The target is a Cof-type HAD-IIB family hydrolase from Fusobacteriaceae. Its site is an exposed β-strand, together with the loops and helices that flank it.

Target sequence: MYKLAVFDIDGTLAVKGNEIPETTLIAIKKMKENGIECLIATGRERENIGEILNTIGIENYVACNGHYVKYKEEIIYRYTYPENVLEEIRKICENKEYCYGFSNGEGLYLSDIEKMREEQAHHMLDSIKLLKDLEGEVENIILFATDGGRHFKPLEKNYQLIPWGNGMFDLLKIGRSKAVGIEEIAKRIGVEREKIISFGDGLNDLEMTKYAGLGVAMGNAKVELKKIADYITDTASNDGIYKACKKFGLI

Starting design, an 88-residue minibinder: MDIEKLKDILAGNLNHTPTVSSILKVLKAAVKKGLFDKNSEKIPVKVREYFKDRDGNVTVRVQVGDKSFVLKFIKEDGKVKIEKIEEE

Folding the sequences together gives this model.
Amino acid sequence: MYKLAVFDIDGTLAVKGNEIPETTLIAIKKMKENGIECLIATGRERENIGEILNTIGIENYVACNGHYVKYKEEIIYRYTYPENVLEEIRKICENKEYCYGFSNGEGLYLSDIEKMREEQAHHMLDSIKLLKDLEGEVENIILFATDGGRHFKPLEKNYQLIPWGNGMFDLLKIGRSKAVGIEEIAKRIGVEREKIISFGDGLNDLEMTKYAGLGVAMGNAKVELKKIADYITDTASNDGIYKACKKFGLI
Amino acid sequence: MDIEKLKDILAGNLNHTPTVSSILKVLKAAVKKGLFDKNSEKIPVKVREYFKDRDGNVTVRVQVGDKSFVLKFIKEDGKVKIEKIEEE
């Protein structure tokens, strides 16, 4: 019997923007009624998940690919970037072919909205802020380059560059991942990895899919994820979550 | 600033398991009192990394000006104690 179900947002819970299929909502409701803890693990900035959390009635999450981990009212883990890293990125992006976004947990501050807008517009319109207004500490970084990001490669000395496949990248501290954040919560609630089922679609889901007792790839998932998943369900838009939950007896 | 003074300041504020906010508050107050630099009350203080484990133990990496410290707090018999303070 699975005790913890973990969901990516984009391409898994949400088909487009914050749109969640009705069957997915039903599945999550039934899982909670059956005593299954539900958790989000996302690459999104934490300021951009509130609508999803409210819609599905979940309060616990791993955000920023593992840089921010919240269980109930408590921060379990938080990472913020040193200023010298931010300065290095600003310098690389003096070349207009290179762009960045810094998130401080209250807004996403973009160096070039036009170049970065296509992948951000659906769920991020209200969170985009003027770069000059950035205050506080940065907990999440997204990057963009038109040439495959070769000038971002030096960042890999201390960070992971995780491509989206469209010129966008997540920057992530080495040693962090969705899987690490999930493990931190699972240990807190006494759930063994063998009792965890996960749902994902992207390259940032590879670690959690390997980690979970049952790793499910969405039908729309990257080929790399499907190759290592324990089960491949239908696409997010074709009731993939509901179908998998029924198959494995979670609902 | 020496490690023993930092330890004394933090120990005087151990009513509860430290949070990101409570650590910042204590360290900023110490900066204002000149405990890190008698000539400056505005040394930046930042929490770079925070982790709280299942037992309530807290490990935190803080930056005070150009110096960095790793602080480790343990919960023992319902009380919070400083296990380690280490300048990096």

The binder lays its first strand alongside the target's, with binder R48, Y50 and K52 pairing backbone to backbone with target T80, R78 and I76. Between them, binder E49 and F51 rest against target Y77. The structures here are predictions, and each outcome comes from comparing computed interfaces, with nothing measured. Every candidate makes one or more replacements in the template, meaning the best design so far, and is judged against it.

The first candidate, V20→Y/Y50→W, is computed to be neutral. On the binder's second helix, valine only grazes target R78, whereas tyrosine hydrogen-bonds to it and lies against I75. The tryptophan keeps the strand pairing and adds contacts with target Y77 and the I75 backbone. These additions bring no net gain, and neither replacement is kept.

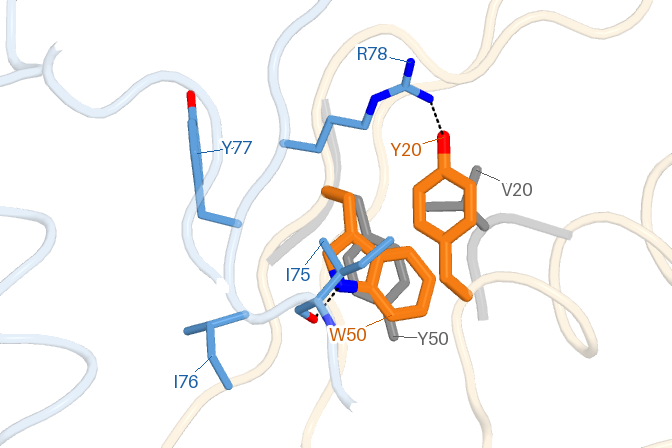
V20→Y/Y50→W beside target I75, I76, Y77 and R78, with old side chains gray, new ones orange and target residues blue. The close-ups each come from a single predicted structure, whose polar contacts are dashed; the discussion ignores those that don't recur across predictions.

R48→H is expected to help, and it becomes the template. Histidine gives up the arginine's packing against target Y81 and P82, but keeps the bonds to T80 and adds one to that residue's backbone. Next door, binder V47 gains backbone hydrogen bonds to target R78 and E137. A compact polar ring may let this end of the strand sit more snugly.

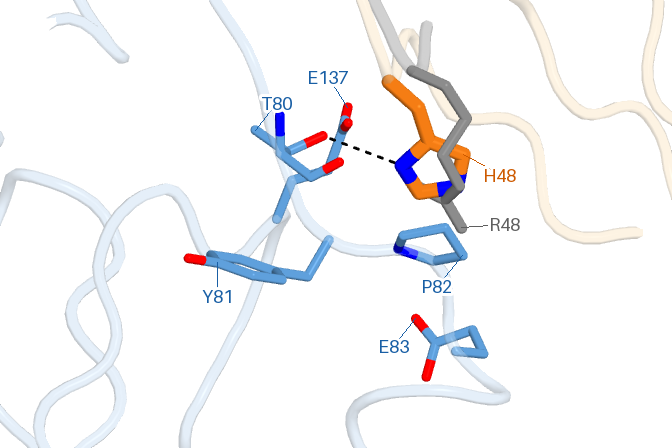
R48→H near target T80, Y81, P82 and E137.

V20→I/R54→P is computed to be favorable. Isoleucine extends the helix's packing from target R78 to I75, while proline settles against target K187 and R188, which the arginine only brushed. Better nonpolar coverage and the removal of a positive charge near two basic residues are both plausible causes, though their shares cannot be separated. Both replacements enter the template.

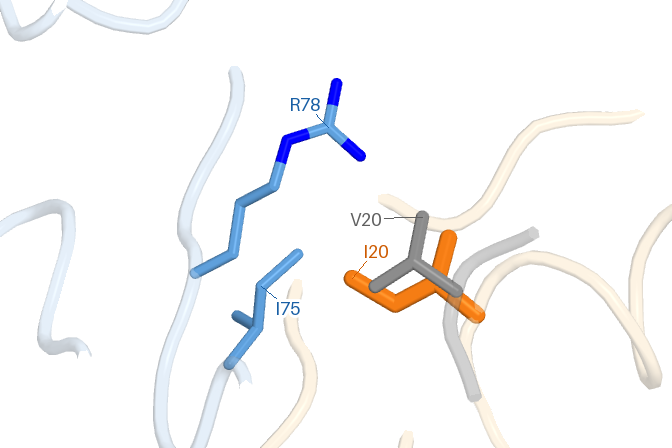
V20→I with target I75 and R78.

Little change is expected from V80→T. This position on the binder's fourth strand makes no lasting target contact with either side chain. A salt bridge that the template makes between binder E49 and target K173 disappears without evident cost, and the valine stays.

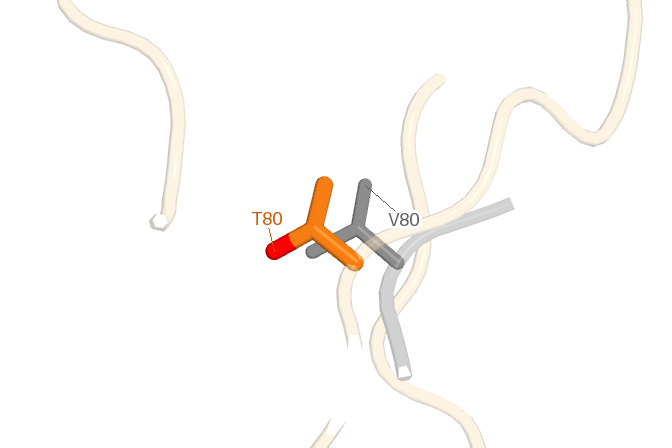
V80→T on the binder, with no target residue near enough to draw.

H48→R/E49→Q/F51→S/D53→E is expected to hurt badly. Arginine loses the histidine's hydrogen bonds to the target's T80 backbone and to E137, which it also reaches in the current template. Glutamine still touches target Y77 but loses the hydrogen bond to it, along with the Y79 and K173 contacts, and serine falls short of target E184. Undoing an earlier gain while thinning the contacts around Y77 probably accounts for the drop.

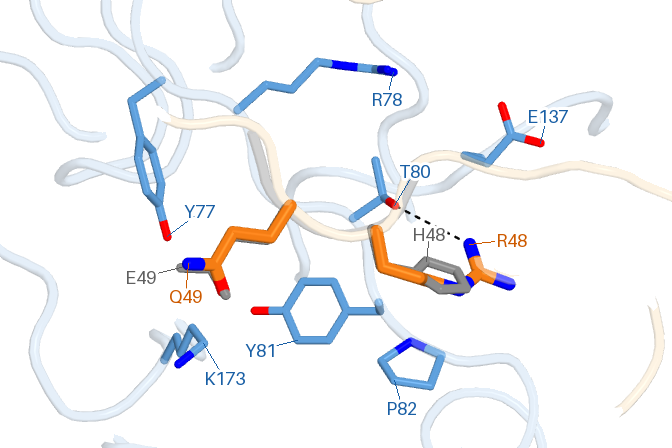
H48→R/E49→Q among target Y77, T80, E137 and K173.

The candidate Y50→H/F51→Y/K52→R/D53→E is computed to be strongly unfavorable. The backbone bonds all survive, and the new tyrosine even adds packing against target I76. Two salt bridges go, from binder position 52 to target E74 and from binder E49 to target K173. These modest contact changes do not clearly explain so large a loss.

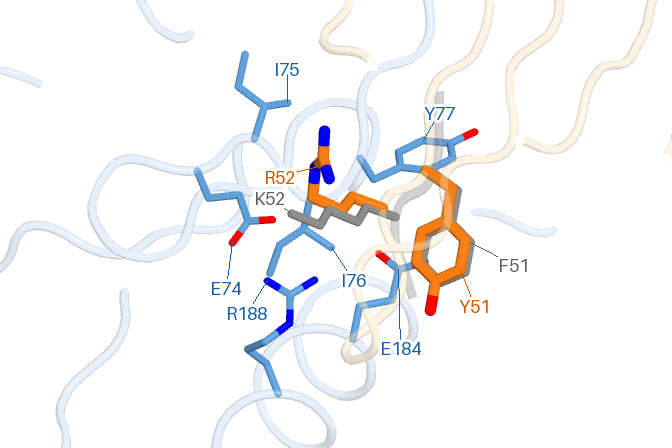
F51→Y/K52→R with target E74, I76, Y77, E184 and R188.

K52→L alone is expected neither to help nor to hurt, and the template stands. Leucine trades the salt bridge with target E74 for nonpolar packing against I76, keeping the backbone bonds. Binder E49 again loses target K173. The two bridges missing from the previous candidate thus appear dispensable, at least when leucine offers packing in exchange.

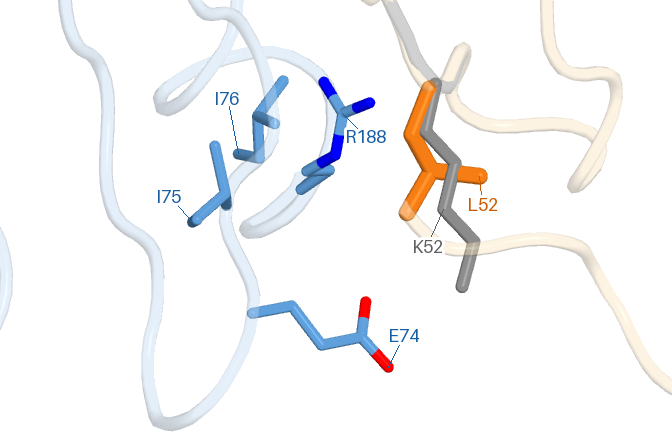
K52→L beside target E74, I75, I76 and R188.

D53→E is likewise computed to make no real difference and is not adopted. The aspartate's backbone hydrogen bond to target R188 gives way to a glancing contact. Since glutamate is tolerated by itself, it is unlikely to be the main cause of the two earlier losses that include it.

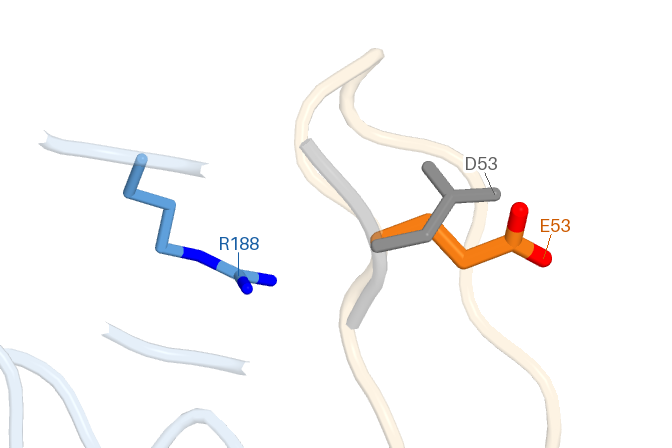
D53→E next to target R188.

Together, I20→D/H48→L/D53→Q/P54→D are expected to hurt. Binder D20 forms a salt bridge with target R78 but surrenders the packing against I75 and R78. Leucine touches target P82 yet cannot make the histidine's side-chain hydrogen bonds, and binder D54 holds target R188 while losing K187. Placing acids near the target's basic residues seems not to repay what is removed.

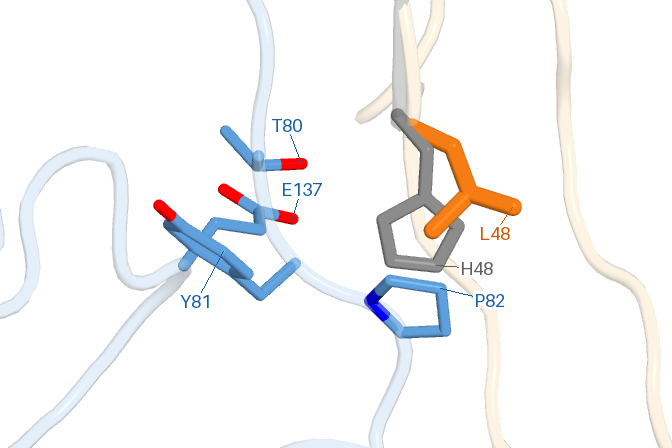
H48→L with target T80, Y81, P82 and E137.

For I20→R/V47→L/E49→T/F51→Y, the computed effect is severely unfavorable. The binder can no longer be placed reliably, so its new contacts are unknown. Arginine would bring a positive charge toward target R78, and threonine may be too short to reproduce the glutamate's contacts with target Y77 and Y79, but neither explanation is isolated.

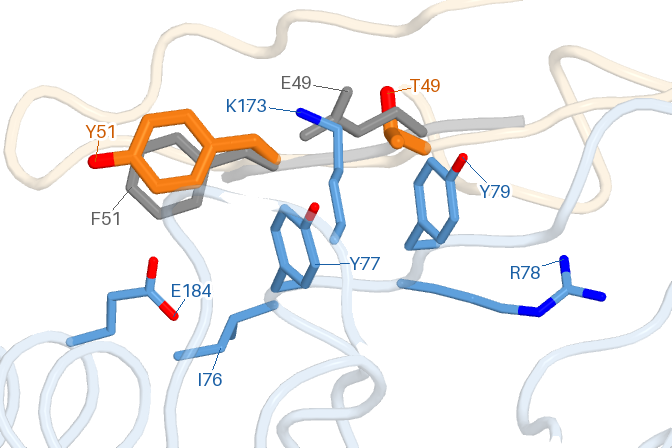
E49→T/F51→Y, laid onto the template's pose, near target Y77, Y79, K173 and E184.

Y50→S/P54→D is expected to hurt a great deal. Serine retains the backbone pairing with target R78, while aspartate only skims K187 and R188, where proline sat firmly. That lost packing may contribute. Serine also favors a β-strand less than tyrosine does and covers less surface, a possible cost that the contacts do not reveal.

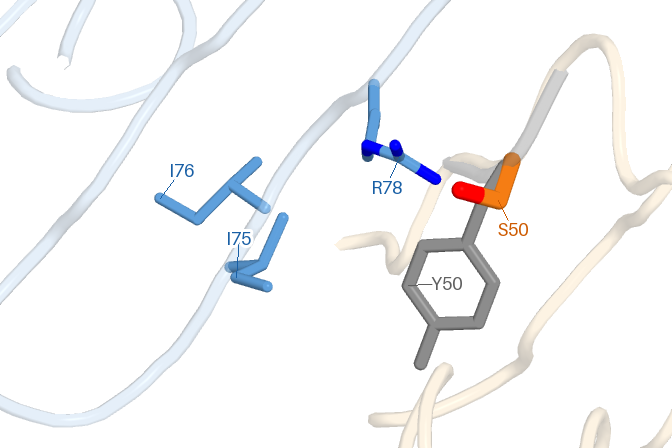
Y50→S alongside target I75, I76 and R78.

The single replacement H48→Y is computed to be unfavorable. Tyrosine keeps only the backbone pairing with target T80, losing the histidine's other hydrogen bonds to T80 and E137, and binder P54 slips off target R188. A ring alone is apparently insufficient here, and the size and nitrogen placement of histidine probably matter.

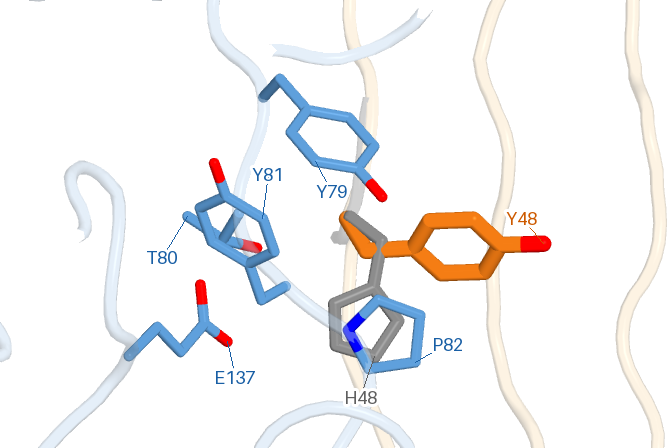
H48→Y near target Y79, T80, P82 and E137.

With I20→Q/K46→Y/V47→Y/E49→M, the change is computed to be very unfavorable, and no trustworthy arrangement of the complex emerges. The candidate removes both the nonpolar side chain over target I75 and the carboxylate that bonds to Y77, while adding two bulky rings to the binder's strand. Any of these could contribute.

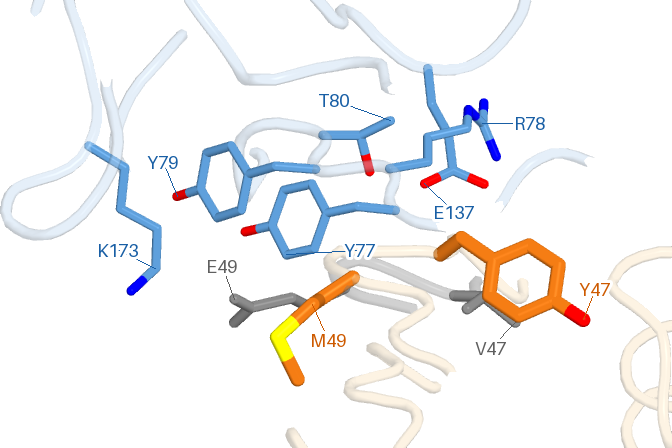
V47→Y/E49→M, superimposed on the template's pose, with target Y77, Y79, T80 and K173.

H48→Q/Y50→L/K52→R/D53→W is expected to hurt substantially. The strands stay paired, and arginine finds contacts along target E74, I75 and I76, though without the lysine's salt bridge. Glutamine does not reproduce the histidine's side-chain bonds, and binder W53 and P54 both loosen from target R188. Weakening both ends of the strand at once may explain the result.

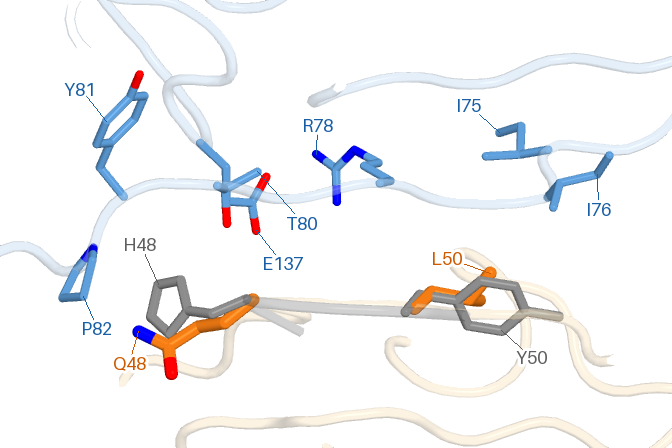
H48→Q/Y50→L with target I75, R78, T80 and E137.

P54→Y is computed to be about even with the template, so proline remains. Tyrosine lies against target K187 and R188 just as proline does. That two such different shapes serve equally suggests that this loop position benefits from an uncharged packing surface more than from proline's rigidity.

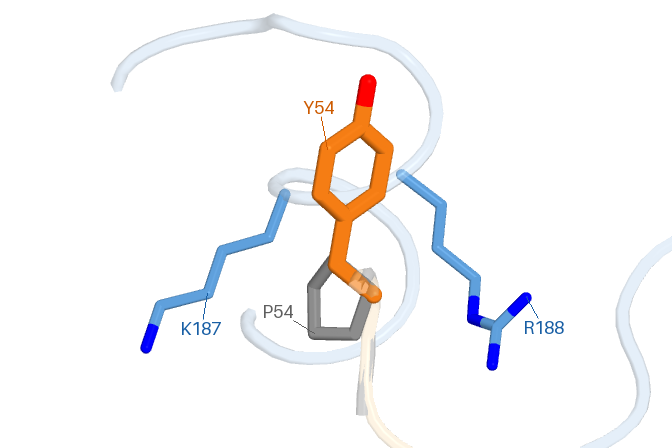
P54→Y beside target K187 and R188.

On its own, I20→Y is expected to hurt. Tyrosine still covers target I75 and R78 and adds a hydrogen bond to R78, but binder P54 loses its packing against target R188. The larger ring may shift the binder enough to disturb that distant contact. This fits the first candidate, where the same hydrogen bond accompanies no gain.

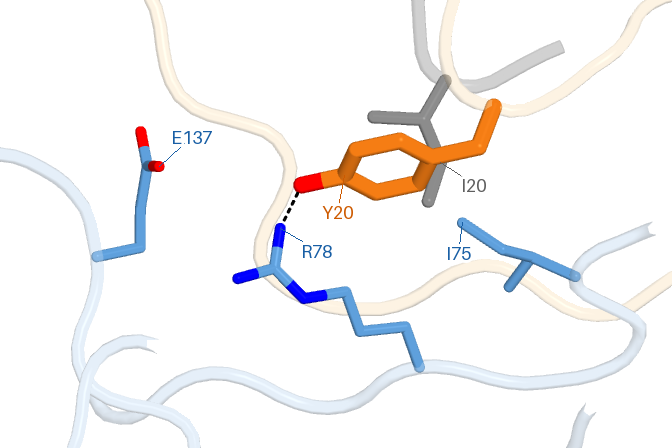
I20→Y with target I75, R78 and E137.

I20→A/K46→L is computed to be markedly unfavorable. Leucine touches target E137 much as lysine does, but alanine is too small to hold I75 and R78. Binder E49 also loses target K173, and binder P54 loses R188. The missing support from the helix is the likelier cause, although the pair does not prove it.

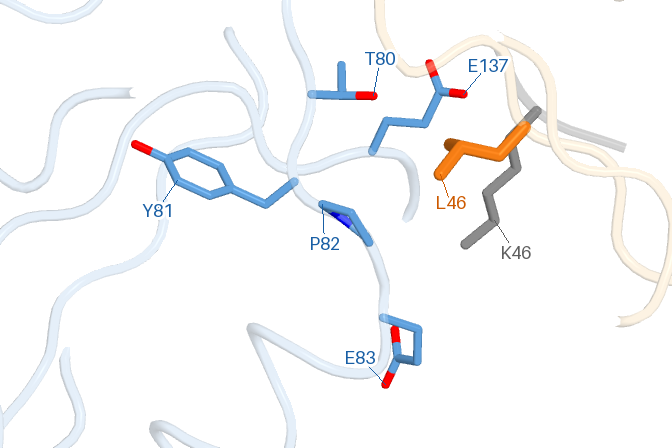
K46→L near target T80, P82, E83 and E137.

L24→K/K46→F/K52→L/I85→V is expected to help, and all four replacements are kept. Binder position 24, previously out of steady contact, now forms a salt bridge with target E137, and phenylalanine spreads across target E83 as well as E137. Binder L52 again exchanges the target's E74 for packing against I76, while binder position 85 stays off the interface. Because K52→L alone is neutral, the gain plausibly comes from K24, F46 or both.

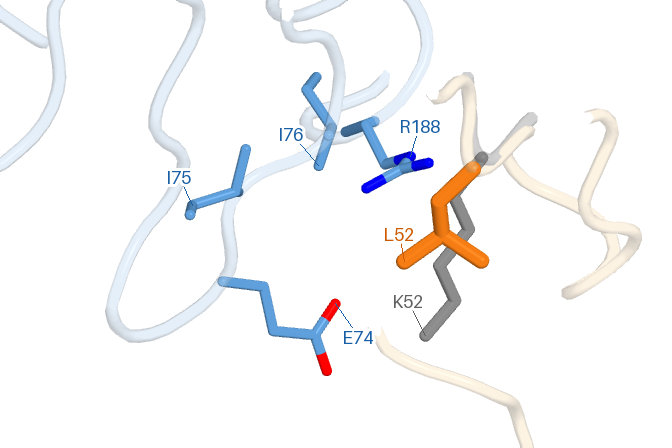
K52→L with target E74, I75, I76 and R188.

This candidate is the best design overall, and its confidently predicted interface is computed to be far more favorable than the starting one. It carries V20→I/L24→K/K46→F/R48→H/K52→L/R54→P/I85→V.

Final sequence: MDIEKLKDILAGNLNHTPTISSIKKVLKAAVKKGLFDKNSEKIPVFVHEYFLDPDGNVTVRVQVGDKSFVLKFIKEDGKVKIEKVEEE

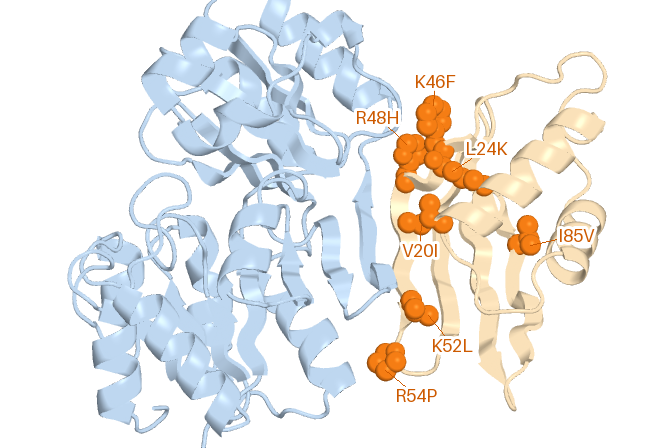
The whole final complex, with the target pale blue, the binder pale orange and side chains that differ from the start as orange spheres.

The predictions favor a binder that pairs positions 48, 50 and 52 with target T80, R78 and I76, then supports that pairing with well-fitted side chains, since several unfavorable candidates keep the pairing intact. Histidine at binder position 48, bonding to target T80, is the best-supported choice. Position 20 does best with a medium nonpolar side chain such as isoleucine over target I75 and R78, and position 54 with proline or tyrosine near target K187 and R188. Lysine at 24 and phenylalanine at 46 appear to suit the target's acidic patch at E137 and E83, though they are only tested together. Position 52 accepts lysine or leucine, and 53 either acid.

Binder E49 and F51, around target Y77, are best retained along with Y50. Every candidate that alters 49 or 51 is predicted to be much worse, albeit always alongside other replacements, and tryptophan is the only substitute at 50 seen without a loss. The predictions disfavor arginine or tyrosine at 48 and tyrosine in place of isoleucine at 20. On the weaker evidence of combined replacements, they also argue against small, polar or charged residues at 20 and aspartate at 54.